Biochemist: The target is a bacterial 6-O-methylguanine DNA methyltransferase.

Target sequence: MKTFSDKVRDIVRKIPKGKTMTYKAVAAKAGNPKAARAVGAIMRTNYDPSIPCHRVIASDGSMRGYVRPRRRPAQQ

Starting minibinder sequence: MSELEKLVDSLLNEEYEKVKKKGVSLSSEQKEILKKFMYAEGEDMLEDPGLYESEEALIREFKNMVKIKVEAMAAQN

A model of the two together, with the target as the first chain:
Amino acid sequence: MKTFSDKVRDIVRKIPKGKTMTYKAVAAKAGNPKAARAVGAIMRTNYDPSIPCHRVIASDGSMRGYVRPRRRPAQQ
Amino acid sequence: MSELEKLVDSLLNEEYEKVKKKGVSLSSEQKEILKKFMYAEGEDMLEDPGLYESEEALIREFKNMVKIKVEAMAAQN
Repeated sequence: MKTFSDKVRDIVRKIPKGKTMTYKAVAAKAGNPKAARAVGAIMRTNYDPSIPCHRVIASDGSMRGYVRPRRRPAQQ
Repeated sequence: MSELEKLVDSLLNEEYEKVKKKGVSLSSEQKEILKKFMYAEGEDMLEDPGLYESEEALIREFKNMVKIKVEAMAAQN
């Protein structure tokens, strides 16, 4: 049984060179279209160099992009 | 040592000092994992120049990746 985390890593591993996917698109393909933040967290903690984290981007085309939440007072 | 490797080593050391000031030291094993990862990601990013609007934007995003990766590793401690 694959976890959401496993599905995300499998999807990102298959992004071809020169192509990208958004965090939202990866989340949707992994089975939870509302989980873009979880995709970001998975990418932030990935240290497997075979997974091309830089090919997952924010919808504005930036890689800042580990779906890093903007700092907000209520974030905690 | 390549220009990429020099950049990675410099950026990593800068981030290591920042987390050390917050009371977190990374092990030699953790630093080796980070180095190998960032070398590979940096080489791959340079082969994908169309992802960024400029070399400056690429370098800025790469620096941000290094920061994020060191912070995430430190948080495991």

Structural biologist: The structures are computed, so every binding effect is a prediction rather than a measurement.

Biochemist: Binder M65, in helix 3, rests against target H54 and Y66. Could M to F at position 65 cost the binder some grip?

Structural biologist: No, the predicted grip stays about the same. The ring lies against target C53, H54 and M63, and binder A72 meets target R44. One hydrophobic side chain apparently substitutes for another. The starting design remains our template.

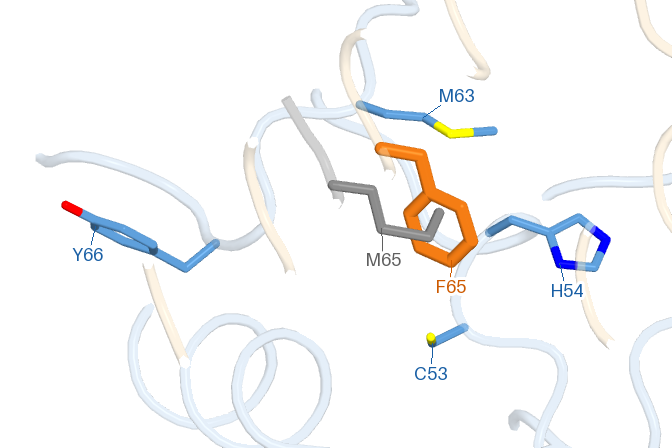
M to F at position 65, with the old side chain gray, the new one orange, and target C53, H54, M63 and Y66 blue. Throughout, dashed lines are the polar contacts of just the one model drawn; the text goes by what most predictions agree on, which may be fewer bonds.

Biochemist: In helix 2, binder F37 covers target Y47, D48 and P49, while binder D44 hydrogen-bonds to target H54 and pairs with R55. Do F to R at position 37 and D to Y at position 44 weaken or strengthen binding?

Structural biologist: They greatly weaken predicted binding, leaving no reliable placement. Losing both an aromatic surface and a salt bridge may be responsible.

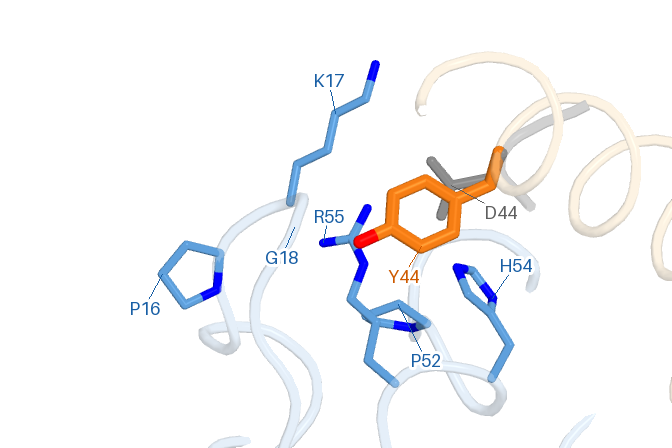
D to Y at position 44, overlaid on the template's pose, near target K17, H54 and R55.

Biochemist: Binder K69 hydrogen-bonds to the target backbone at M43, R44 and N46. Does K to E at position 69, with D to L at position 44 removing target R55's partner there, improve on the template?

Structural biologist: No, predicted binding is on a par, but the binder sits differently. Its L44 meets target Y47, and its E69 bonds to target F4 and S5. That says little about tolerance at the original site, and neither is kept.

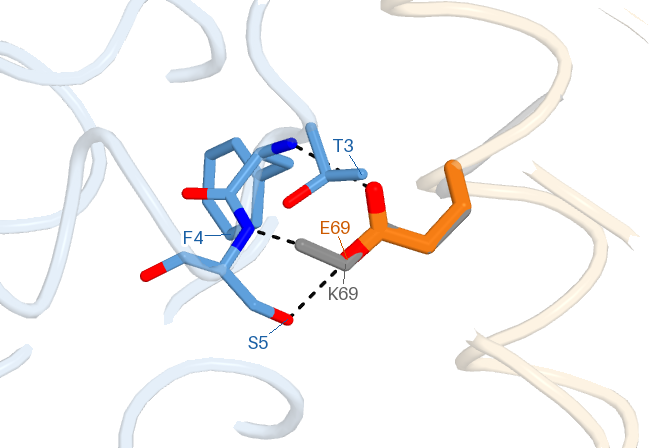
K to E at position 69, with the old binder overlaid on the new pose, near target T3, F4 and S5.

Biochemist: Binder I33 and K69 touch target Y47, and binder Y52 touches target M63. Could I to V at position 33, Y to F at position 52 and K to W at position 69 loosen the grip?

Structural biologist: Yes, the predicted grip loosens sharply, and no dependable arrangement emerges. Tryptophan probably cannot reproduce lysine's bonds to the target backbone, though the other replacements may contribute.

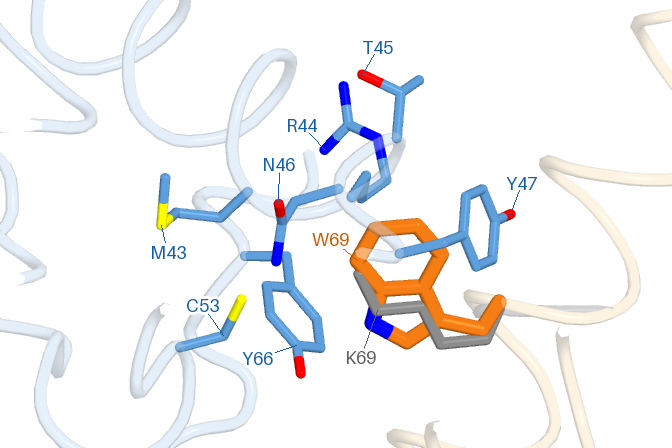
K to W at position 69, overlaid on the template's pose, near target M43, R44, N46 and Y47.

Biochemist: Binder E47 forms a salt bridge with target K17. Does E to D at position 47, with Y to W at position 52 beside target M63, weaken or strengthen binding?

Structural biologist: Modelled binding is far weaker, with no trustworthy pose. The shorter acid might fall short of its partner, or tryptophan might crowd the binder's loop.

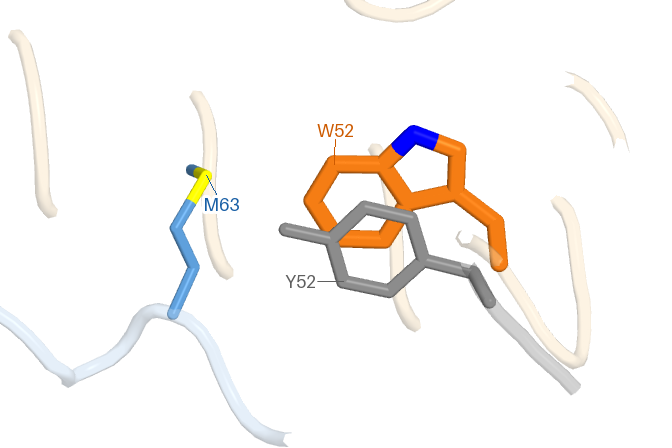
Y to W at position 52, overlaid on the template's pose, beside target M63.

Biochemist: Binder E47 pairs with target K17, binder K67 has no steady partner, and binder Q76 grazes target Y47. Is binding improved by E to R at position 47, K to I at position 67 and Q to A at position 76?

Structural biologist: No, predicted binding declines steeply. Arginine could repel target K17, but without a credible pose that remains a guess.

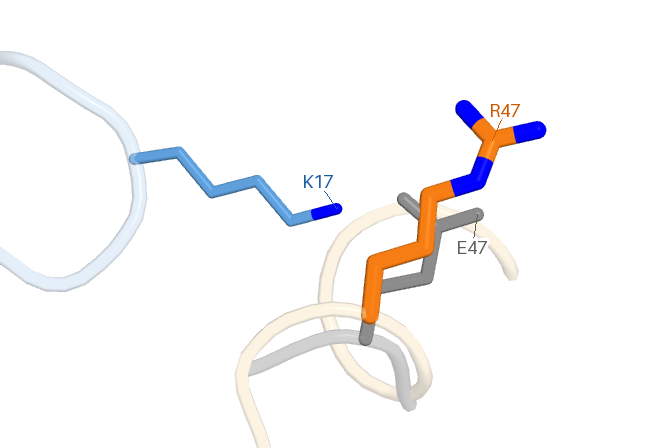
E to R at position 47, overlaid on the template's pose, beside target K17.

Biochemist: Binder E41, in helix 2, hydrogen-bonds to target H54. Could E to Q at position 41 cost some grip?

Structural biologist: No, the predicted grip tightens greatly. Glutamine bonds to the target backbone at P49, I51 and C53. Its amide donates hydrogen bonds as well as accepting them, which probably suits this backbone better than a carboxylate does. This mutant becomes the template.

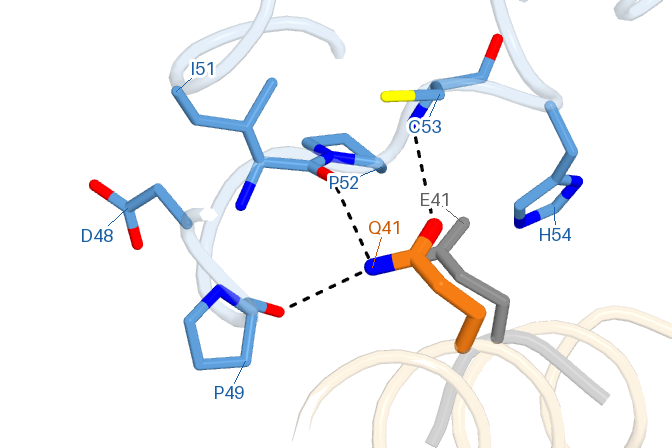
E to Q at position 41, among target P49, I51, C53 and H54.

Biochemist: Binder E61 now leans on target R64, binder M65 touches target Y66, and binder E43 lacks a partner. Do E to K at position 43, E to A at position 61 and M to F at position 65 weaken or strengthen binding?

Structural biologist: Neither; predicted binding is steady, so the template stays. Binder F65 meets target C53 and Y66, while binder A61 makes only glancing contact and K43 nothing lasting. Binder Y52 loses a bond to target H54, and binder K69 stops pressing on target R44, perhaps offsetting the new packing.

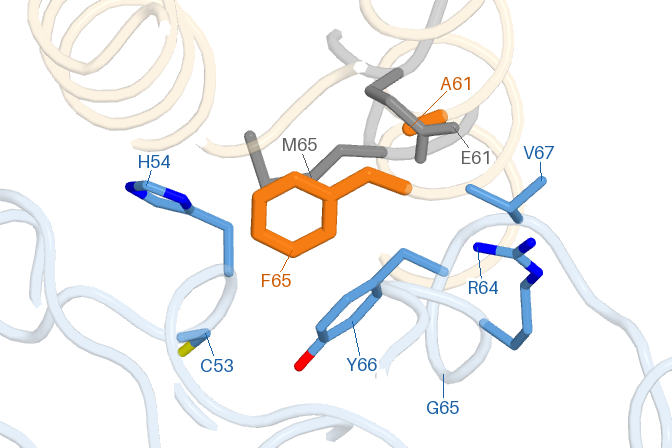
E to A at position 61 and M to F at position 65, near target C53, R64 and Y66.

Biochemist: The template retains that hydrogen bond from its Y52 to target H54. Does Y to M at position 52 improve binding?

Structural biologist: No, predicted binding declines. Methionine settles against target M63, but lacks tyrosine's hydroxyl, so the missing bond is a plausible cause.

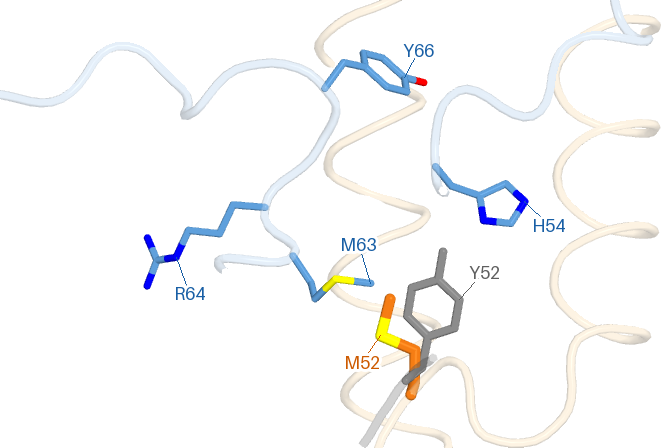
Y to M at position 52, near target H54 and M63.

Biochemist: Binder E56, in helix 3, has no consistent target contact. Could E to A at position 56 loosen the grip?

Structural biologist: No, the computed grip is much as before. Alanine finds no partner either, which probably explains the indifference, although binder K69 loses its packing against target R44. The template is unchanged.

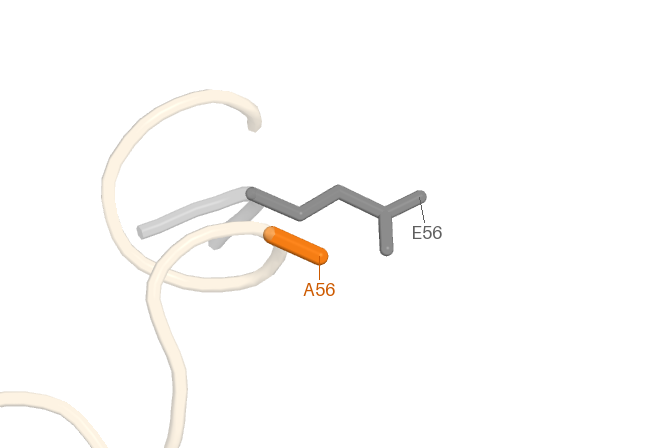
E to A at position 56, with no target residue close enough to draw.

Biochemist: Binder K36 skims target P49, and binder A40 sits against it. Do K to R at position 36 and A to F at position 40 weaken or strengthen binding?

Structural biologist: They weaken predicted binding, though both contacts persist. Target H54 gains a bond to binder Q41 and loses one to binder Y52. The bulky ring may nudge the interface, but its role is not isolated.

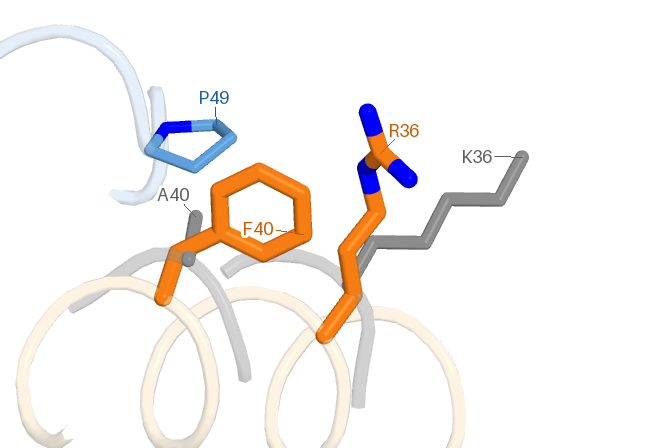
K to R at position 36 and A to F at position 40, beside target P49.

Biochemist: Binder D44 engages target H54 and R55, while binder E61 and M65 touch target R64 and Y66, respectively. Do D to S at position 44, E to A at position 61 and M to F at position 65 improve on the template?

Structural biologist: Yes, predicted binding improves, and all three carry forward. The pose shifts: binder F65 lies against target H54, and binder D48 gains a hydrogen bond to that histidine. Binder S44 makes only light contact, A61 nothing steady, and Q41 loses its backbone bonds. The replacements at 61 and 65 also appear in a neutral mutant, so the small serine may permit this resettling, but that comparison also differs at position 43.

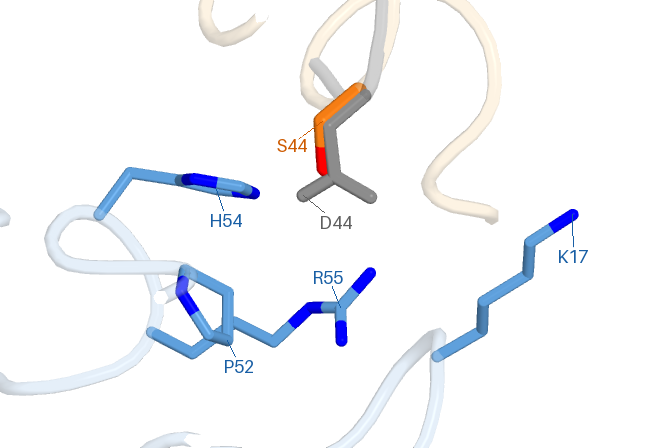
D to S at position 44, near target K17, P52, H54 and R55.

Biochemist: Binder P49 touches target G18, and binder K67 still lacks a partner. Could P to S at position 49 and K to R at position 67 cost some grip?

Structural biologist: No, the modelled grip tightens, making this the template. Binder S49 has no steady contact and binder R67 approaches the like-charged target R68, which hardly explains the gain. Removing proline may relax helix 2, since binder D48 now nestles against target H54, and binder L51 and Y52 against target M63. Neither replacement is tested alone.

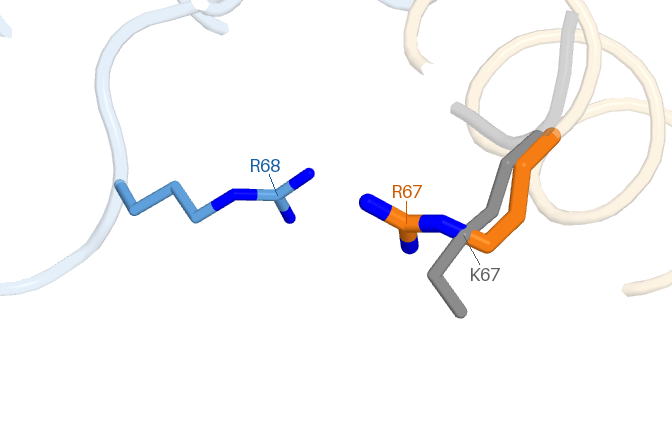
K to R at position 67, beside target R68.

Biochemist: Binder Q41 brushes target H54 and Y66, binder I68 rests on target R44 and Y66, and binder M73 holds target Y47. Do Q to I at position 41, I to Q at position 68 and M to W at position 73 weaken or strengthen binding?

Structural biologist: They weaken predicted binding severely. Binder W73 retains target Y47, but binder I41 and Q68 only skim the surface, and binder I33, L51 and F65 lose some packing. A polar residue at 68 may undermine a hydrophobic contact, though all three could matter.

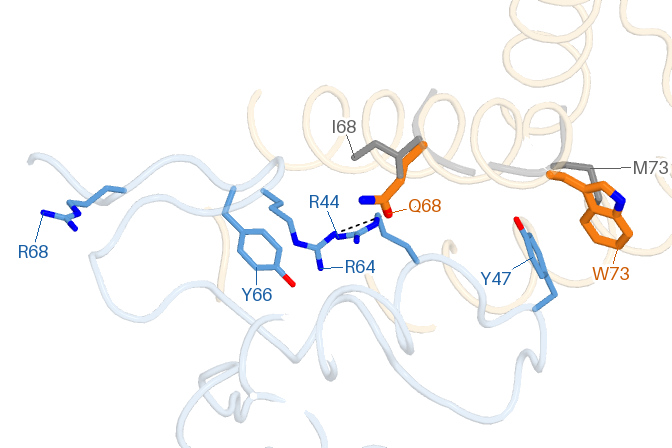
I to Q at position 68 and M to W at position 73, near target R44, Y47 and Y66.

Biochemist: Binder S44 grazes target P52, H54 and R55, binder A61 grazes target M63, and binder I68 spans target R44 and Y66. Is binding improved by S to A at position 44, A to D at position 61 and I to M at position 68?

Structural biologist: No, computed binding declines. The pose shifts, the new side chains make only faint contact, and binder L51 leaves target M63. Isoleucine's branched shape may fit better at 68, though other replacements again cloud the comparison.

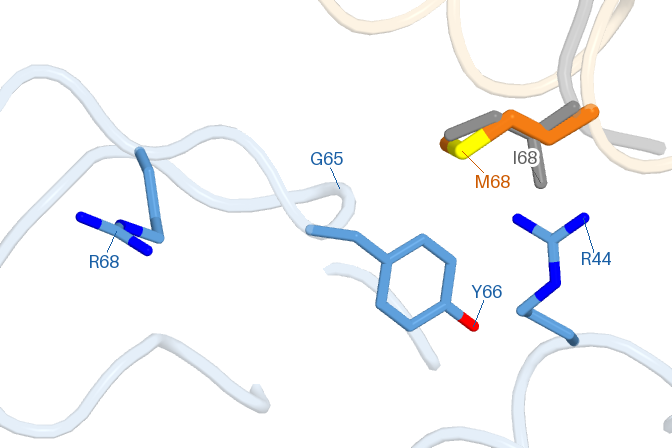
I to M at position 68, near target R44 and Y66.

Biochemist: Binder M45 touches target H54, binder L58 has no regular partner, and binder R67 lies near target R68. Could M to I at position 45, L to F at position 58 and R to K at position 67 loosen the grip?

Structural biologist: No, the predicted grip holds about level, and the template stays. Binder I45 keeps target H54, while binder F58 and K67 are unengaged. As the pose shifts, binder Q41 bonds to target I51 and H54, but binder L51 and Y52 lose packing, possibly an even trade.

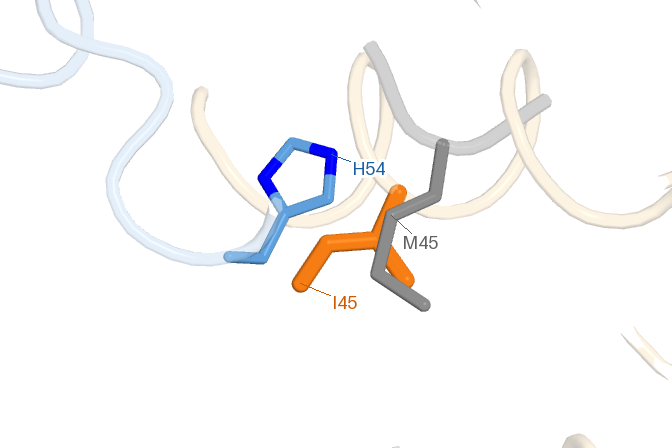
M to I at position 45, beside target H54.

Biochemist: Binder L51, ending helix 2, covers target G18, T20 and M63. Does L to E at position 51 improve binding?

Structural biologist: No, predicted binding declines. Glutamate keeps only target G18, suggesting that this patch prefers a hydrophobic partner. New bonds from binder S44 to target H54 and R55 apparently cannot compensate.

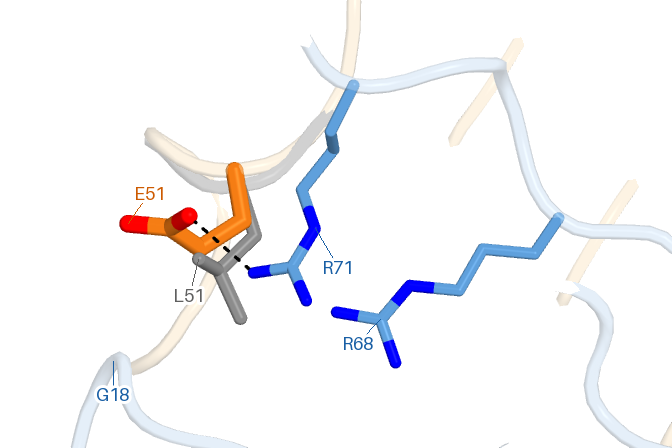
L to E at position 51, with the old binder overlaid on the new pose, near target G18, R68 and R71.

Biochemist: Binder D48 bonds to target G18, H54 and R55, binder L51 covers the neighboring patch, and binder K69 holds the target backbone around R44. Do D to E at position 48, L to F at position 51 and K to L at position 69 weaken or strengthen binding?

Structural biologist: They weaken predicted binding drastically, with no convincing placement. Leucine's side chain cannot hydrogen-bond, and the larger residues may fit poorly, but these effects cannot be separated.

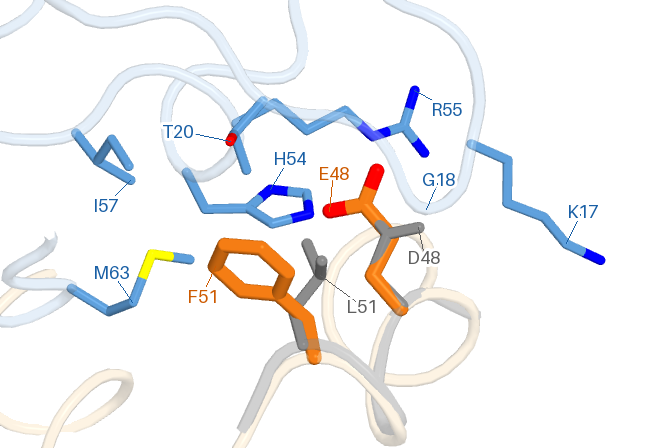
D to E at position 48 and L to F at position 51, overlaid on the template's pose, near target G18, H54, R55 and M63.

Biochemist: Binder M45 touches target H54, binder L51 reaches target G18, T20 and M63, and binder N64 bonds to the backbone of target R64. Could M to E at position 45, L to V at position 51 and N to H at position 64 cost some grip?

Structural biologist: Yes, the predicted grip loosens greatly and the pose shifts. Binder E45 still meets target H54, but binder V51 misses target T20, and binder H64 loses the backbone bond. Binder F65 trades target H54 and G65 for C53, and binder I68 leaves target Y66. These losses probably add up.

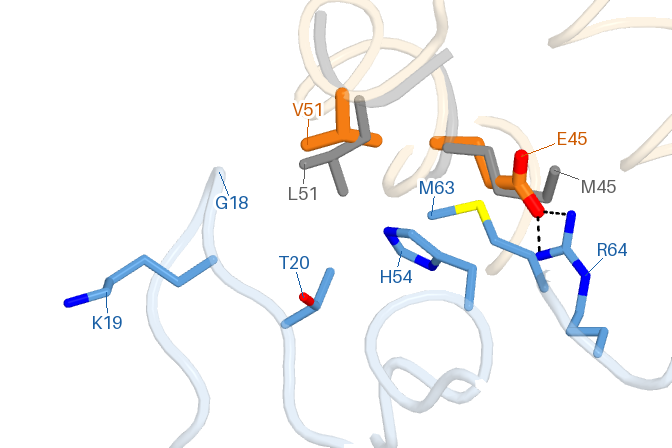
L to V at position 51 and M to E at position 45, near target G18, T20, H54 and M63.

Biochemist: Which design comes out best overall?

Structural biologist: The template carrying E to Q at position 41, D to S at position 44, P to S at position 49, E to A at position 61, M to F at position 65 and K to R at position 67. It is predicted to bind far better than the start, with a confidently modelled interface.

Its sequence: MSELEKLVDSLLNEEYEKVKKKGVSLSSEQKEILKKFMYAQGESMLEDSGLYESEEALIRAFKNFVRIKVEAMAAQN

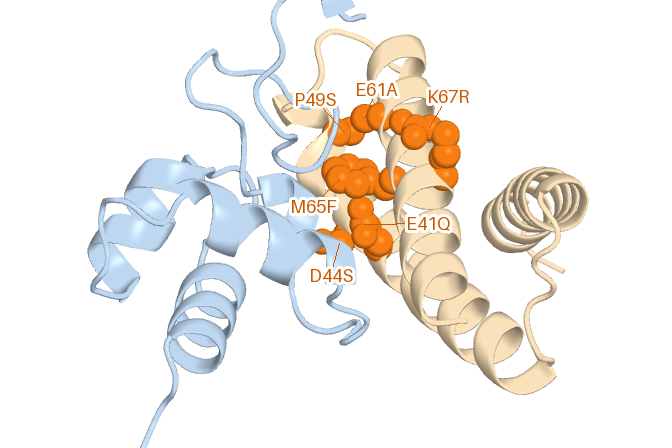
The final complex, with the target pale blue, the binder pale orange and side chains differing from the start as orange spheres.

Biochemist: What does this target want from a binder?

Structural biologist: The predictions favor hydrophobic cover: binder I33, L34, F37 and M73 around target Y47, binder M45 and F65 on target H54, binder L51 and Y52 on target M63, and binder I68 against target R44 and Y66. They also favor polar anchors, with binder D48 engaging target G18, H54 and R55, and binder K69 and N64 bonding to the target backbone.

On the binder, glutamine over glutamate at 41 is the clearest single gain, although its backbone bonds do not survive the later shift. Serines at 44 and 49 are supported only in combinations. Avoid glutamate at 51 and methionine at 52. Less certainly, since the evidence comes from combined replacements, avoid bulk at 40 and giving up F37, I68 or K69.